# Side-chain changes in a nanobody against RelE

The target was RelE, the mRNA-degrading toxin of the bacterial RelBE toxin-antitoxin system.

Target sequence: MSFEIIAIDEFQKELKKLLKKYPSLKEEIFQLGNSLMENPKQGKPIGKDCYKIRLQIKSKGKGKSSGGRIITHVFFSGQTVFLLTIYDKSEKENISEVRINELLKKLKI

Starting nanobody, numbered sequentially rather than by an antibody scheme: QLQLVESGGGLVQAGGSMRLSCAASRNFFFTSMGWHRQAPGKQRELVAKIKNRDIDYADSVKGRFTISRDNTKNTVYLQMNSLKVEDTAVYYCAAFDLVDGDDYWGQGTQVTVSS

The predicted pose of the binder on its target:
């Protein structure tokens, strides 16, 4: 059963910033989106049906533990995965619960 | 890059119905997709546009045309009902990348509505 993928405005804004440093990231997000349509519960659960997905950014070098992070929210009854935000781990260590709550309030369910 | 291929055009009598399809070569999660048309001797005009769940229609087609999308097939549709001779045009599928600002256009499909 395929899920709809919706990148909210915050996600698109942050991705645009990161693409200036990491142009190949756009293709990796396209591939992740296709994967999420079939497998919506990817990454580490962080509460409120939100997940943190580690993203390998090829231009940064090594391993999945270094690179980008994507926060998702899975709306199961509506079969939708919202891409909430994306960030570079080297620039931001963690995203706060307050920030996640702010992003969840912006969802149009 | 993103490639768009339209299909479904042709000849139809006034009052009839037709569905256009636009197949994209990849997913379009970050794009606004839409249909434009150009009648002979006229400027290209927006017909319908879809971004996520937001849909806009030109006033001339509201209530008669319906835009929809199937992300699993990377396809956007235009259902055209109650067709009028004035709807005769080449219909173009368009995608506008909201992140990098690039525009993508199909080659167009002819729709001819006869009285």
């Amino acid at each position: 059963m395929s899920f709809e993928i919706i990148a909210i405005d915050e996600f698109q804004k942050e991705l645009k910033k990161l693409l200036k440093k990491y142009p190949s990231l756009k293709e990796e997000i396209f591939q992740l989106g296709n994967s999420l349509m079939e497998n919506p519960k990817q990454g580490k659960p962080i509460g409120k049906d939100c997940y943190k997905i580690r993203l390998q950014i090829k231009s940064k070098g090594k391993g999945k533990s270094s690179g980008g992070r994507i926060i998702t929210h899975v709306f199961f009854s509506g079969q939708t995965v919202f891409l909430l935000t994306i960030y570079d781990k080297s620039e931001k260590e963690n995203i706060s619960e307050v920030r996640i709550n702010e992003l969840l309030k912006k969802l149009k369910i | 890059q993103l490639q768009l291929v339209e299909s479904g055009g042709g000849l139809v009598q006034a009052g009839g119905s037709m569905r256009l399809s636009c197949a994209a070569s990849r997913n379009f999660f970050f794009t606004s997709m839409g249909w434009h048309r150009q009648a002979p001797g006229k400027q290209r005009e927006l017909v319908a546009k879809i971004k996520n769940r937001d849909i806009d229609y030109a006033d001339s087609v509201k209530g008669r045309f319906t835009i929809s999308r199937d992300n699993t097939k990377n396809t956007v549709y235009l259902q055209m009902n109650s067709l009028k001779v004035e709807d005769t045009a080449v219909y173009y599928c368009a995608a506008f990348d909201l992140v990098d600002g690039d525009d993508y256009w199909g080659q167009g499909t002819q729709v001819t509505v006869s009285s």

Nothing here was measured; every structure and outcome is a computed prediction.

## Step 1: Arg53 to Asp, Val99 to Pro

In the binder's CDR2, Arg53 formed a salt bridge with target Glu4, lay against Ile6, and hydrogen-bonded to Thr80 and the Lys108 backbone. Val99 in CDR3 touched target Lys16 and Leu19. When it came to this pair, predicted binding got worse, so the starting design remained the reference.

No reliable pose emerged. The charge reversal may have repelled target Glu4, or proline may have distorted CDR3.

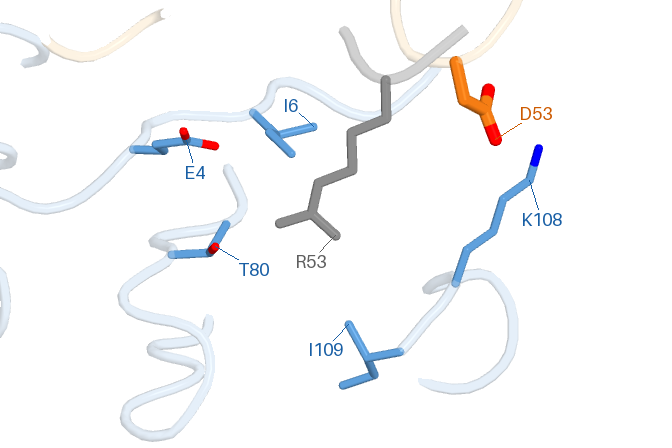
Arg53 to Asp, with the old side chain gray, the new one orange, and target Glu4, Ile6, Thr80, Lys108 and Ile109 blue. Only one of the repeated predictions is pictured each time, with dashes for its possible hydrogen bonds; a bond that most other predictions lack is treated as absent in the text.

## Step 2: Phe29 to Gly, Asn52 to Gly

Phe29 in CDR1 rested on target Ile5, Gly33 and Met37, and Asn52 in CDR2 on target Ile6. The two glycines were expected to leave affinity roughly intact, and the reference stood.

The binder shifted, its Gly29 making a backbone-to-backbone hydrogen bond with target Ile5 while Gly52 only grazed target Ile6. New contacts along that strand may have offset those lost with target Glu27 and Asn34.

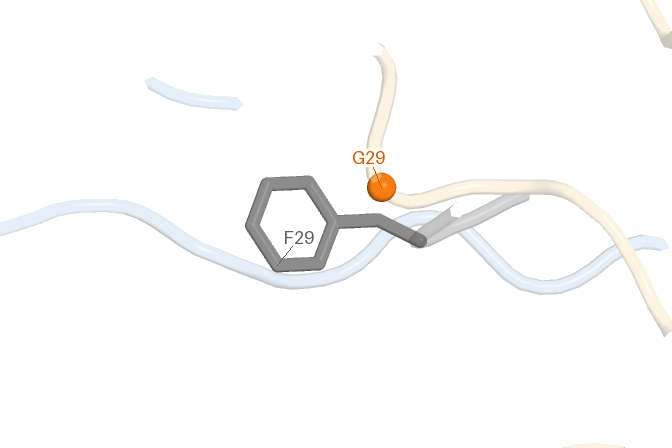
Phe29 to Gly, with the old binder overlaid on the new pose.

## Step 3: Phe30 to Leu, Leu98 to Thr

Binder Phe30 sat against target Ala7, Phe11, Ile29 and Phe30, while binder Leu98 hardly reached target Gln12. The predicted effect on binding was strongly positive, and this became the reference.

Leu30 met target Leu15, Thr98 hydrogen-bonded to target Gln12, and binder Phe29 gained target Ile29 and Leu83. The smaller leucine may have let its neighbor settle in, while threonine suited a polar partner, though neither change was tested alone.

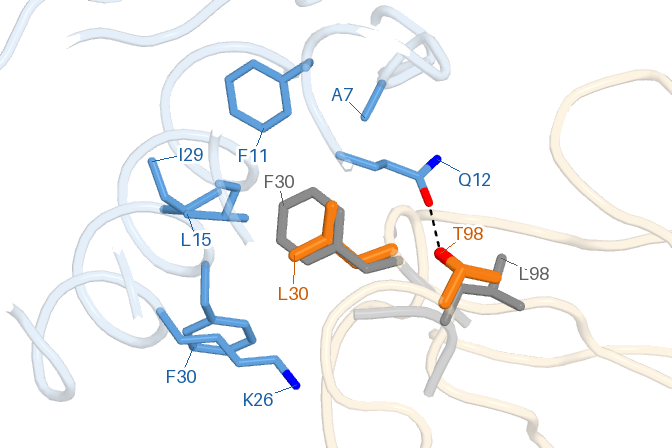
Phe30 to Leu and Leu98 to Thr, with target Gln12, Leu15, Ile29 and Phe30.

## Step 4: Thr31 to Tyr, Asn52 to Gly

Binder Thr31 had no lasting contact; Asn52 touched target Ile6 and hydrogen-bonded to the Ala7 backbone. With these changes, modelled binding got better, and both were carried forward.

Binder Tyr31 and Phe29 now both leaned on target Phe30, plausibly enclosing that helix residue in an aromatic cluster. Gly52 made little contact, and Arg53 lost its bridge to target Glu4, although glycine's flexibility could still have helped.

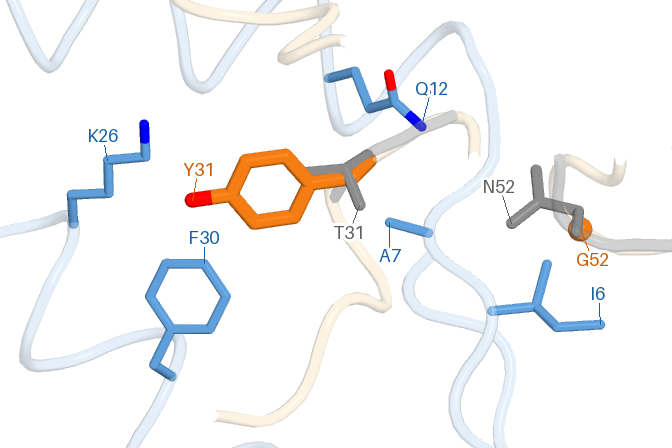
Thr31 to Tyr and Asn52 to Gly, with target Ile6, Ala7 and Phe30.

## Step 5: Asn27 to Val, Leu30 to Phe

Binder Asn27 hydrogen-bonded to target Asn34, and Leu30 touched target Leu15 and Phe30. These changes were expected to lower affinity sharply and were dropped.

Val27 gave up the hydrogen bond for only glancing contact. The restored phenylalanine reached more target residues, including Ala7, Lys26 and Ile29, but perhaps crowded a site better sized for leucine.

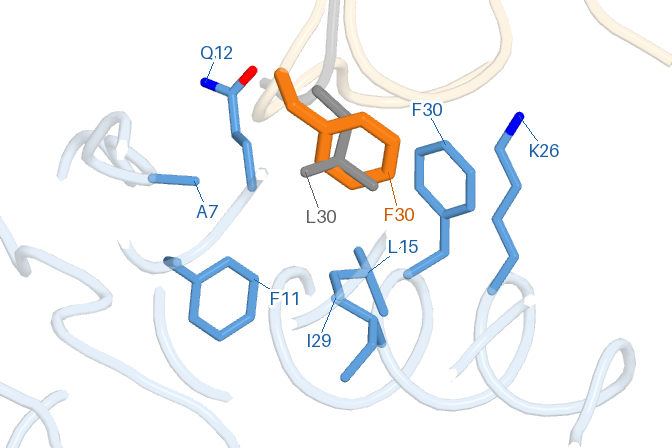
Leu30 to Phe, with target Ala7, Leu15, Lys26, Ile29 and Phe30.

## Step 6: Arg26 to Tyr, Leu30 to Tyr

Arg26 in CDR1 paired with target Glu27 and lay on target Phe30; binder Leu30 touched that same ring and target Leu15. The computed effect on binding was strongly negative, so the reference held.

The pose was too uncertain to read. Losing a salt bridge and putting a large, hydroxyl-bearing ring into a hydrophobic site were both plausible causes.

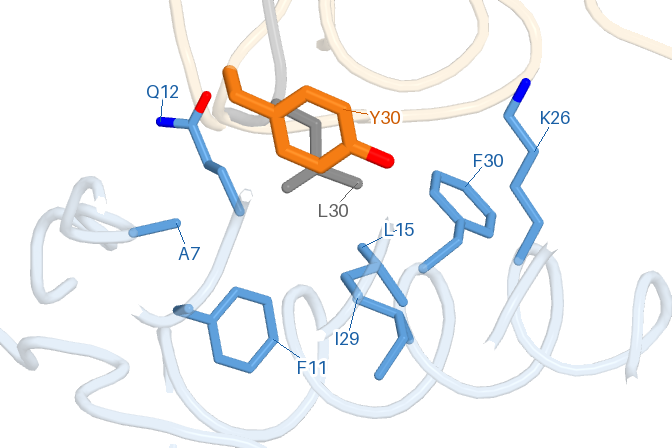
Leu30 to Tyr, with target Phe11, Leu15, Ile29 and Phe30.

## Step 7: Tyr31 to Leu, Asp97 to Tyr

Binder Tyr31 covered target Phe30, and Asp97 in CDR3 formed a salt bridge with target Lys26. Here, predicted binding got much worse, and neither change was kept.

Leu31 found no stable partner, and Tyr97 lay against target Lys26 with no charge to offer. Binder Asp102 picked up that lysine, apparently too little compensation for thinner packing around target Phe30 and a lost bridge from binder Lys51 to target Asp9.

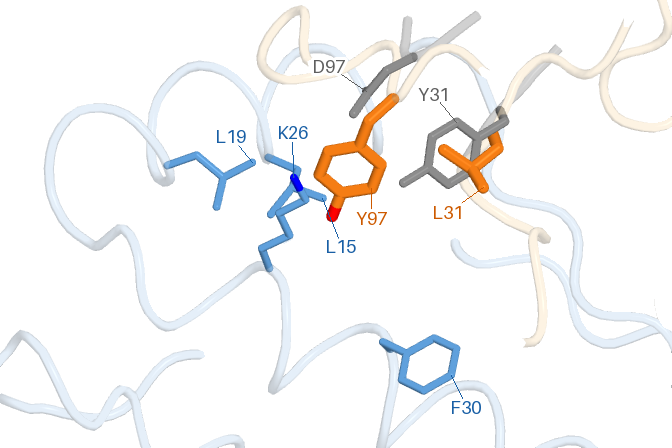
Tyr31 to Leu and Asp97 to Tyr, with target Lys26 and Phe30.

## Step 8: Arg53 to Leu, Val99 to Tyr

Binder Arg53 touched target Ile6, and Val99 touched target Gln12, Leu15 and Lys16. The pair was expected to leave affinity about the same and was not adopted.

Leu53 reached target Ile6, Ile8 and Leu107, and Tyr99 spanned target Leu15, Lys16 and Leu19. Polar costs may have cancelled this packing: target Gln12 lost its hydrogen bond, while target Asp9 lost its salt bridge and had the like-charged binder Asp54 nearby.

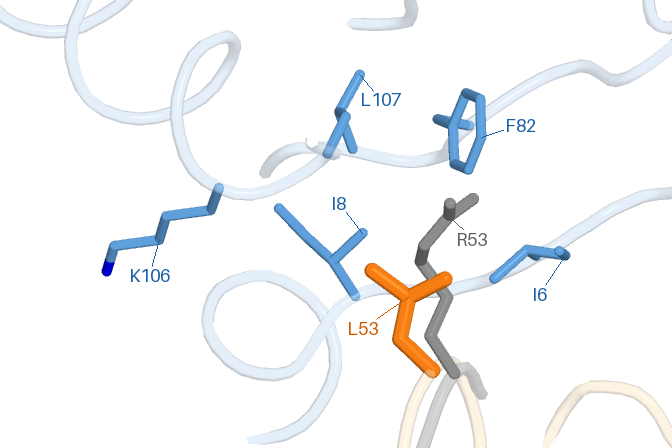
Arg53 to Leu, with the old binder overlaid on the new pose beside target Ile6, Ile8 and Leu107.

## Step 9: Arg26 to Val, Phe29 to Tyr

Binder Arg26 engaged target Glu27 and Phe30, while Phe29 nestled among target Ile5, Ile29, Phe30, Gly33 and Leu83. The predicted effect on binding was strongly negative, leaving the reference unchanged.

Val26 lost touch with the target. Tyr29 hydrogen-bonded to the backbone of target Ile29 but no longer packed against it or Phe30. The missing salt bridge, the cost of burying a hydroxyl, or both could have been responsible.

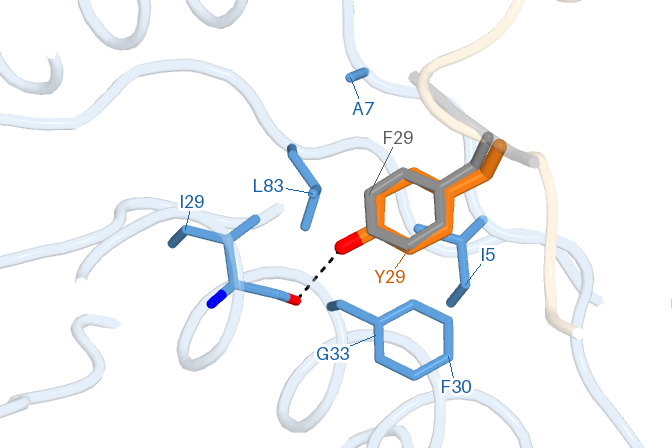
Phe29 to Tyr, with target Ile5, Ile29, Gly33 and Leu83.

## Step 10: Asn27 to Ile, Asp100 to Glu

Binder Asn27 hydrogen-bonded to target Asn34, and Asp100 paired with target Lys26. When it came to these changes, predicted binding got better, giving a new reference.

Ile27 spread over target Phe30, Gly33, Asn34 and Met37. Glu100 kept the salt bridge and, being one methylene longer, also reached target Leu19. Either could have helped by adding packing without giving up a charge pair.

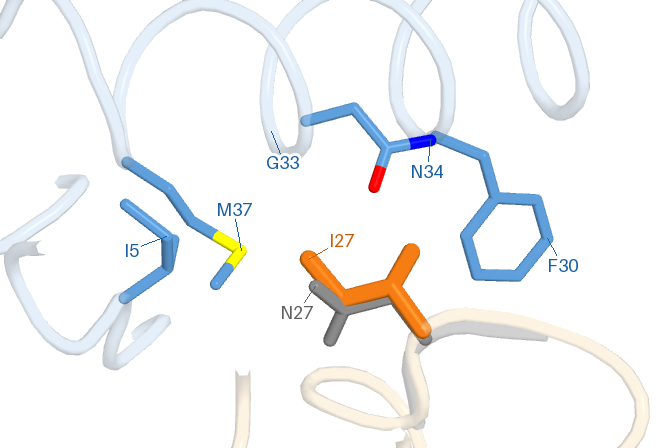
Asn27 to Ile, with target Phe30, Gly33, Asn34 and Met37.

## Step 11: Asp97 to Gln, Glu100 to Trp

Both binder acids bridged to target Lys26, and Glu100 also touched target Leu19. Replacing them was expected to lower affinity greatly, so both stayed.

Trp100 lay across target Leu15, Leu19 and Lys26, while Gln97 brushed target Gln12, which lost its bond to binder Thr98. Although binder Asp102 reached the lysine, hydrophobic bulk seemed a poor substitute for the two carboxylates.

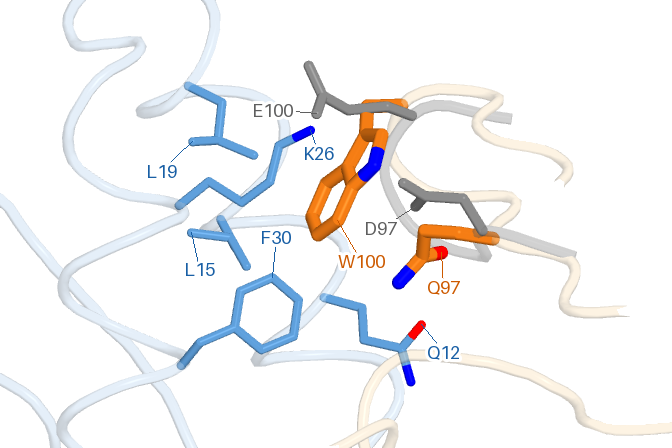
Asp97 to Gln and Glu100 to Trp, with target Gln12, Leu15, Leu19 and Lys26.

## Step 12: Ile27 to Asn, Ile55 to Thr

Binder Ile27 covered target Phe30, Gly33, Asn34 and Met37, whereas Ile55 in CDR2 had no regular partner. The modelled effect on binding was negative, and the reference stood.

Asn27 traded that packing for hydrogen bonds to target Asn34 and the Phe30 backbone, possibly a poor exchange. Thr55 stayed off the target but could have acted indirectly, and binder Asp54 lost contact with target Lys108.

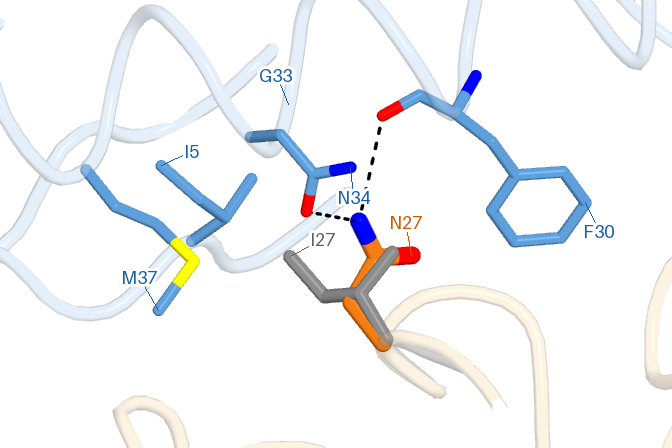
Ile27 to Asn, with target Phe30, Gly33, Asn34 and Met37.

## Step 13: Lys51 to Thr, Glu100 to Phe

Lys51 in CDR2 paired with target Asp9; binder Glu100 bridged to target Lys26 and touched Leu19. With both replaced, computed binding got much worse, and the variant was set aside.

Thr51 made no lasting contact. Phe100 still touched target Leu19 and Lys26, but both salt bridges were gone, which probably mattered more than the ring's packing.

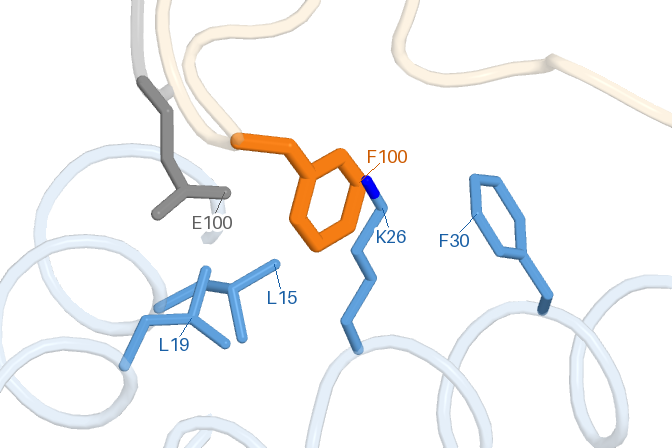
Glu100 to Phe, with target Leu19 and Lys26.

## Step 14: Ile27 to Leu, Leu30 to Val

Binder Ile27 lay along the target helix from Phe30 to Met37, and Leu30 touched target Leu15 and Phe30. These changes were expected to lower affinity and were not kept.

Both new side chains only skimmed the target. Binder Phe28 gained contacts, while Phe29 and Tyr31 lost target Phe30. This suggested that CDR1 depended on side-chain length and branching as well as hydrophobicity.

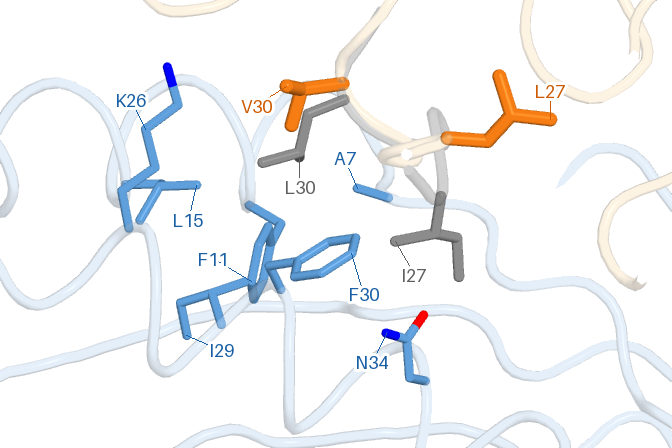
Ile27 to Leu and Leu30 to Val, with target Leu15, Phe30 and Asn34.

## Step 15: Ile27 to Asn, Lys51 to Glu

Binder Ile27 covered the helix around target Asn34, and Lys51 bridged to target Asp9. The predicted effect on binding was roughly neutral, and the reference remained.

Asn27 made the same hydrogen bonds as in step 12, and Glu51 had no stable partner. The bridge to target Asp9 therefore looked dispensable, though the contacts did not explain why this pair fared better than that of step 12.

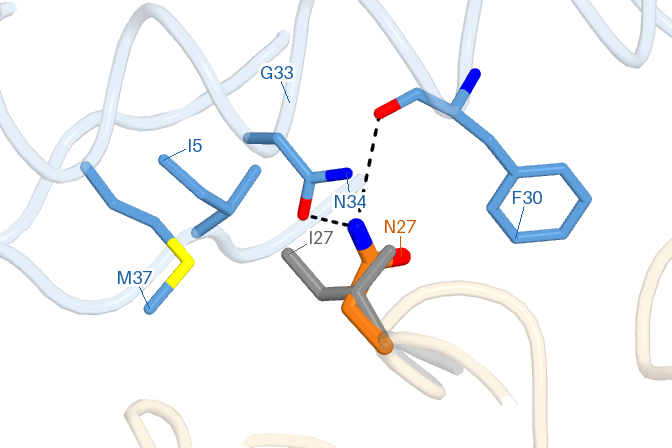
Ile27 to Asn, beside target Phe30 and Asn34.

## Step 16: Asp97 to Ser, Glu100 to Phe

The two binder acids shared target Lys26, with Glu100 also against target Leu19. For this pair, predicted binding got worse, so the acids were retained.

Ser97 held no contact, and Phe100 touched target Leu19, Lys26 and Phe30. Binder Phe29 and Leu30 both lost target Phe30, so the new ring may have disturbed CDR1 on top of the lost charge pairing.

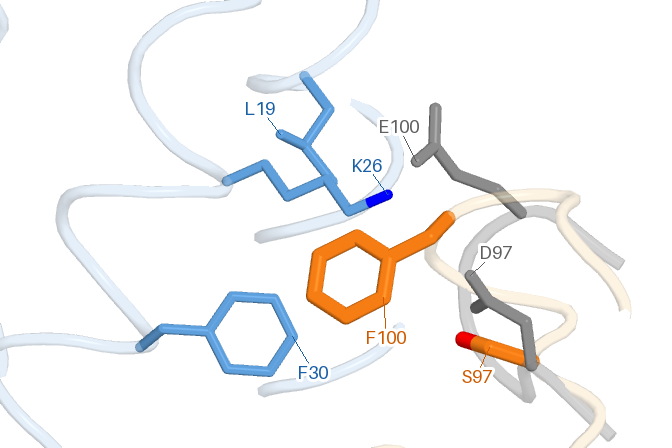
Asp97 to Ser and Glu100 to Phe, with target Leu19, Lys26 and Phe30.

## Step 17: Phe29 to Trp, Glu100 to Asp

Binder Phe29 sat among target Ile5, Ile29, Phe30, Gly33 and Leu83, and Glu100 engaged target Leu19 and Lys26. The changes were expected to lower affinity substantially and were discarded.

Trp29 added target Met37, while Asp100 kept its salt bridge but lost target Leu19. Binder Ile27, Leu30 and Lys51 also lost contacts, hinting that the larger ring unsettled the surrounding interface.

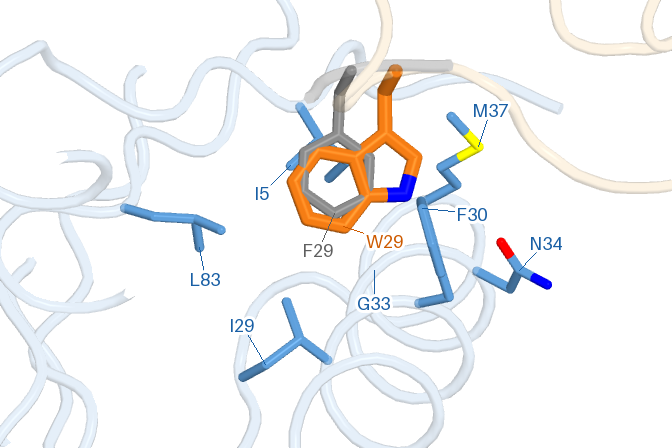
Phe29 to Trp, with target Ile5, Ile29, Phe30, Met37 and Leu83.

## Step 18: Ile27 to Asn, Lys51 to Ser

Binder Ile27 rested on target Phe30, Gly33, Asn34 and Met37, and Lys51 paired with target Asp9. The computed effect on binding was about neutral, and the reference was kept.

Asn27 only grazed target Phe30 and Asn34, and Ser51 had no partner. No new contact explained why these losses were tolerated.

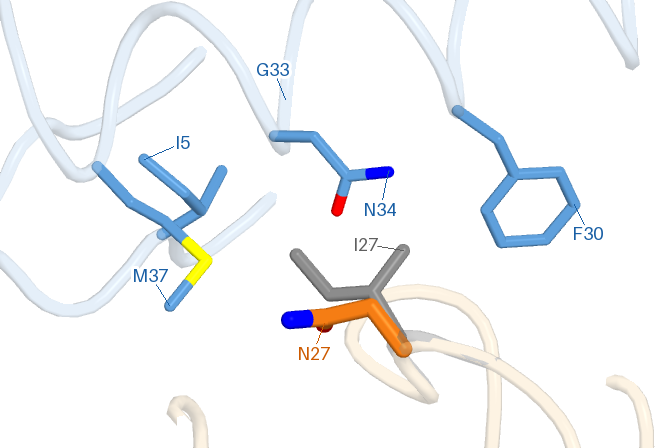
Ile27 to Asn, near target Phe30, Asn34 and Met37.

## What the predictions favored

The best design came from step 10, with predicted binding far better than the start. It carried Phe30 to Leu, Leu98 to Thr, Thr31 to Tyr, Asn52 to Gly, Asn27 to Ile and Asp100 to Glu, and its interface was modelled with confidence.

Final sequence: QLQLVESGGGLVQAGGSMRLSCAASRIFFLYSMGWHRQAPGKQRELVAKIKGRDIDYADSVKGRFTISRDNTKNTVYLQMNSLKVEDTAVYYCAAFDTVEGDDYWGQGTQVTVSS

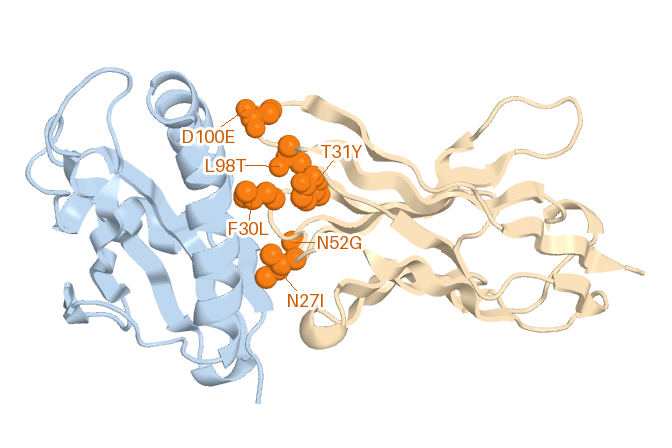
The final complex, with the target pale blue, the binder pale orange, and side chains differing from the start as orange spheres.

Because changes came in pairs, preferences at single positions were inferences. The predictions favored a closely fitted CDR1 around target Phe30: binder Phe29 reaching toward target Ile5 and Leu83, a medium-sized Leu30, an aromatic Tyr31, and Arg26 paired with target Glu27. The case for binder Ile27 was weaker, since asparagine was sometimes tolerated.

In CDR3, they favored acids at 97 and 100 facing target Lys26, with glutamate at 100 also reaching target Leu19, and a small polar Thr98 for target Gln12. Binder positions 51, 53 and 99 looked more permissive, although Asp53 with Pro99 fared poorly.

The changes to avoid, by these predictions, were rings or valine at binder position 30, anything larger than phenylalanine at 29, and trading the charges at 26, 97 or 100 for hydrophobic side chains, even ones that touched more of the target.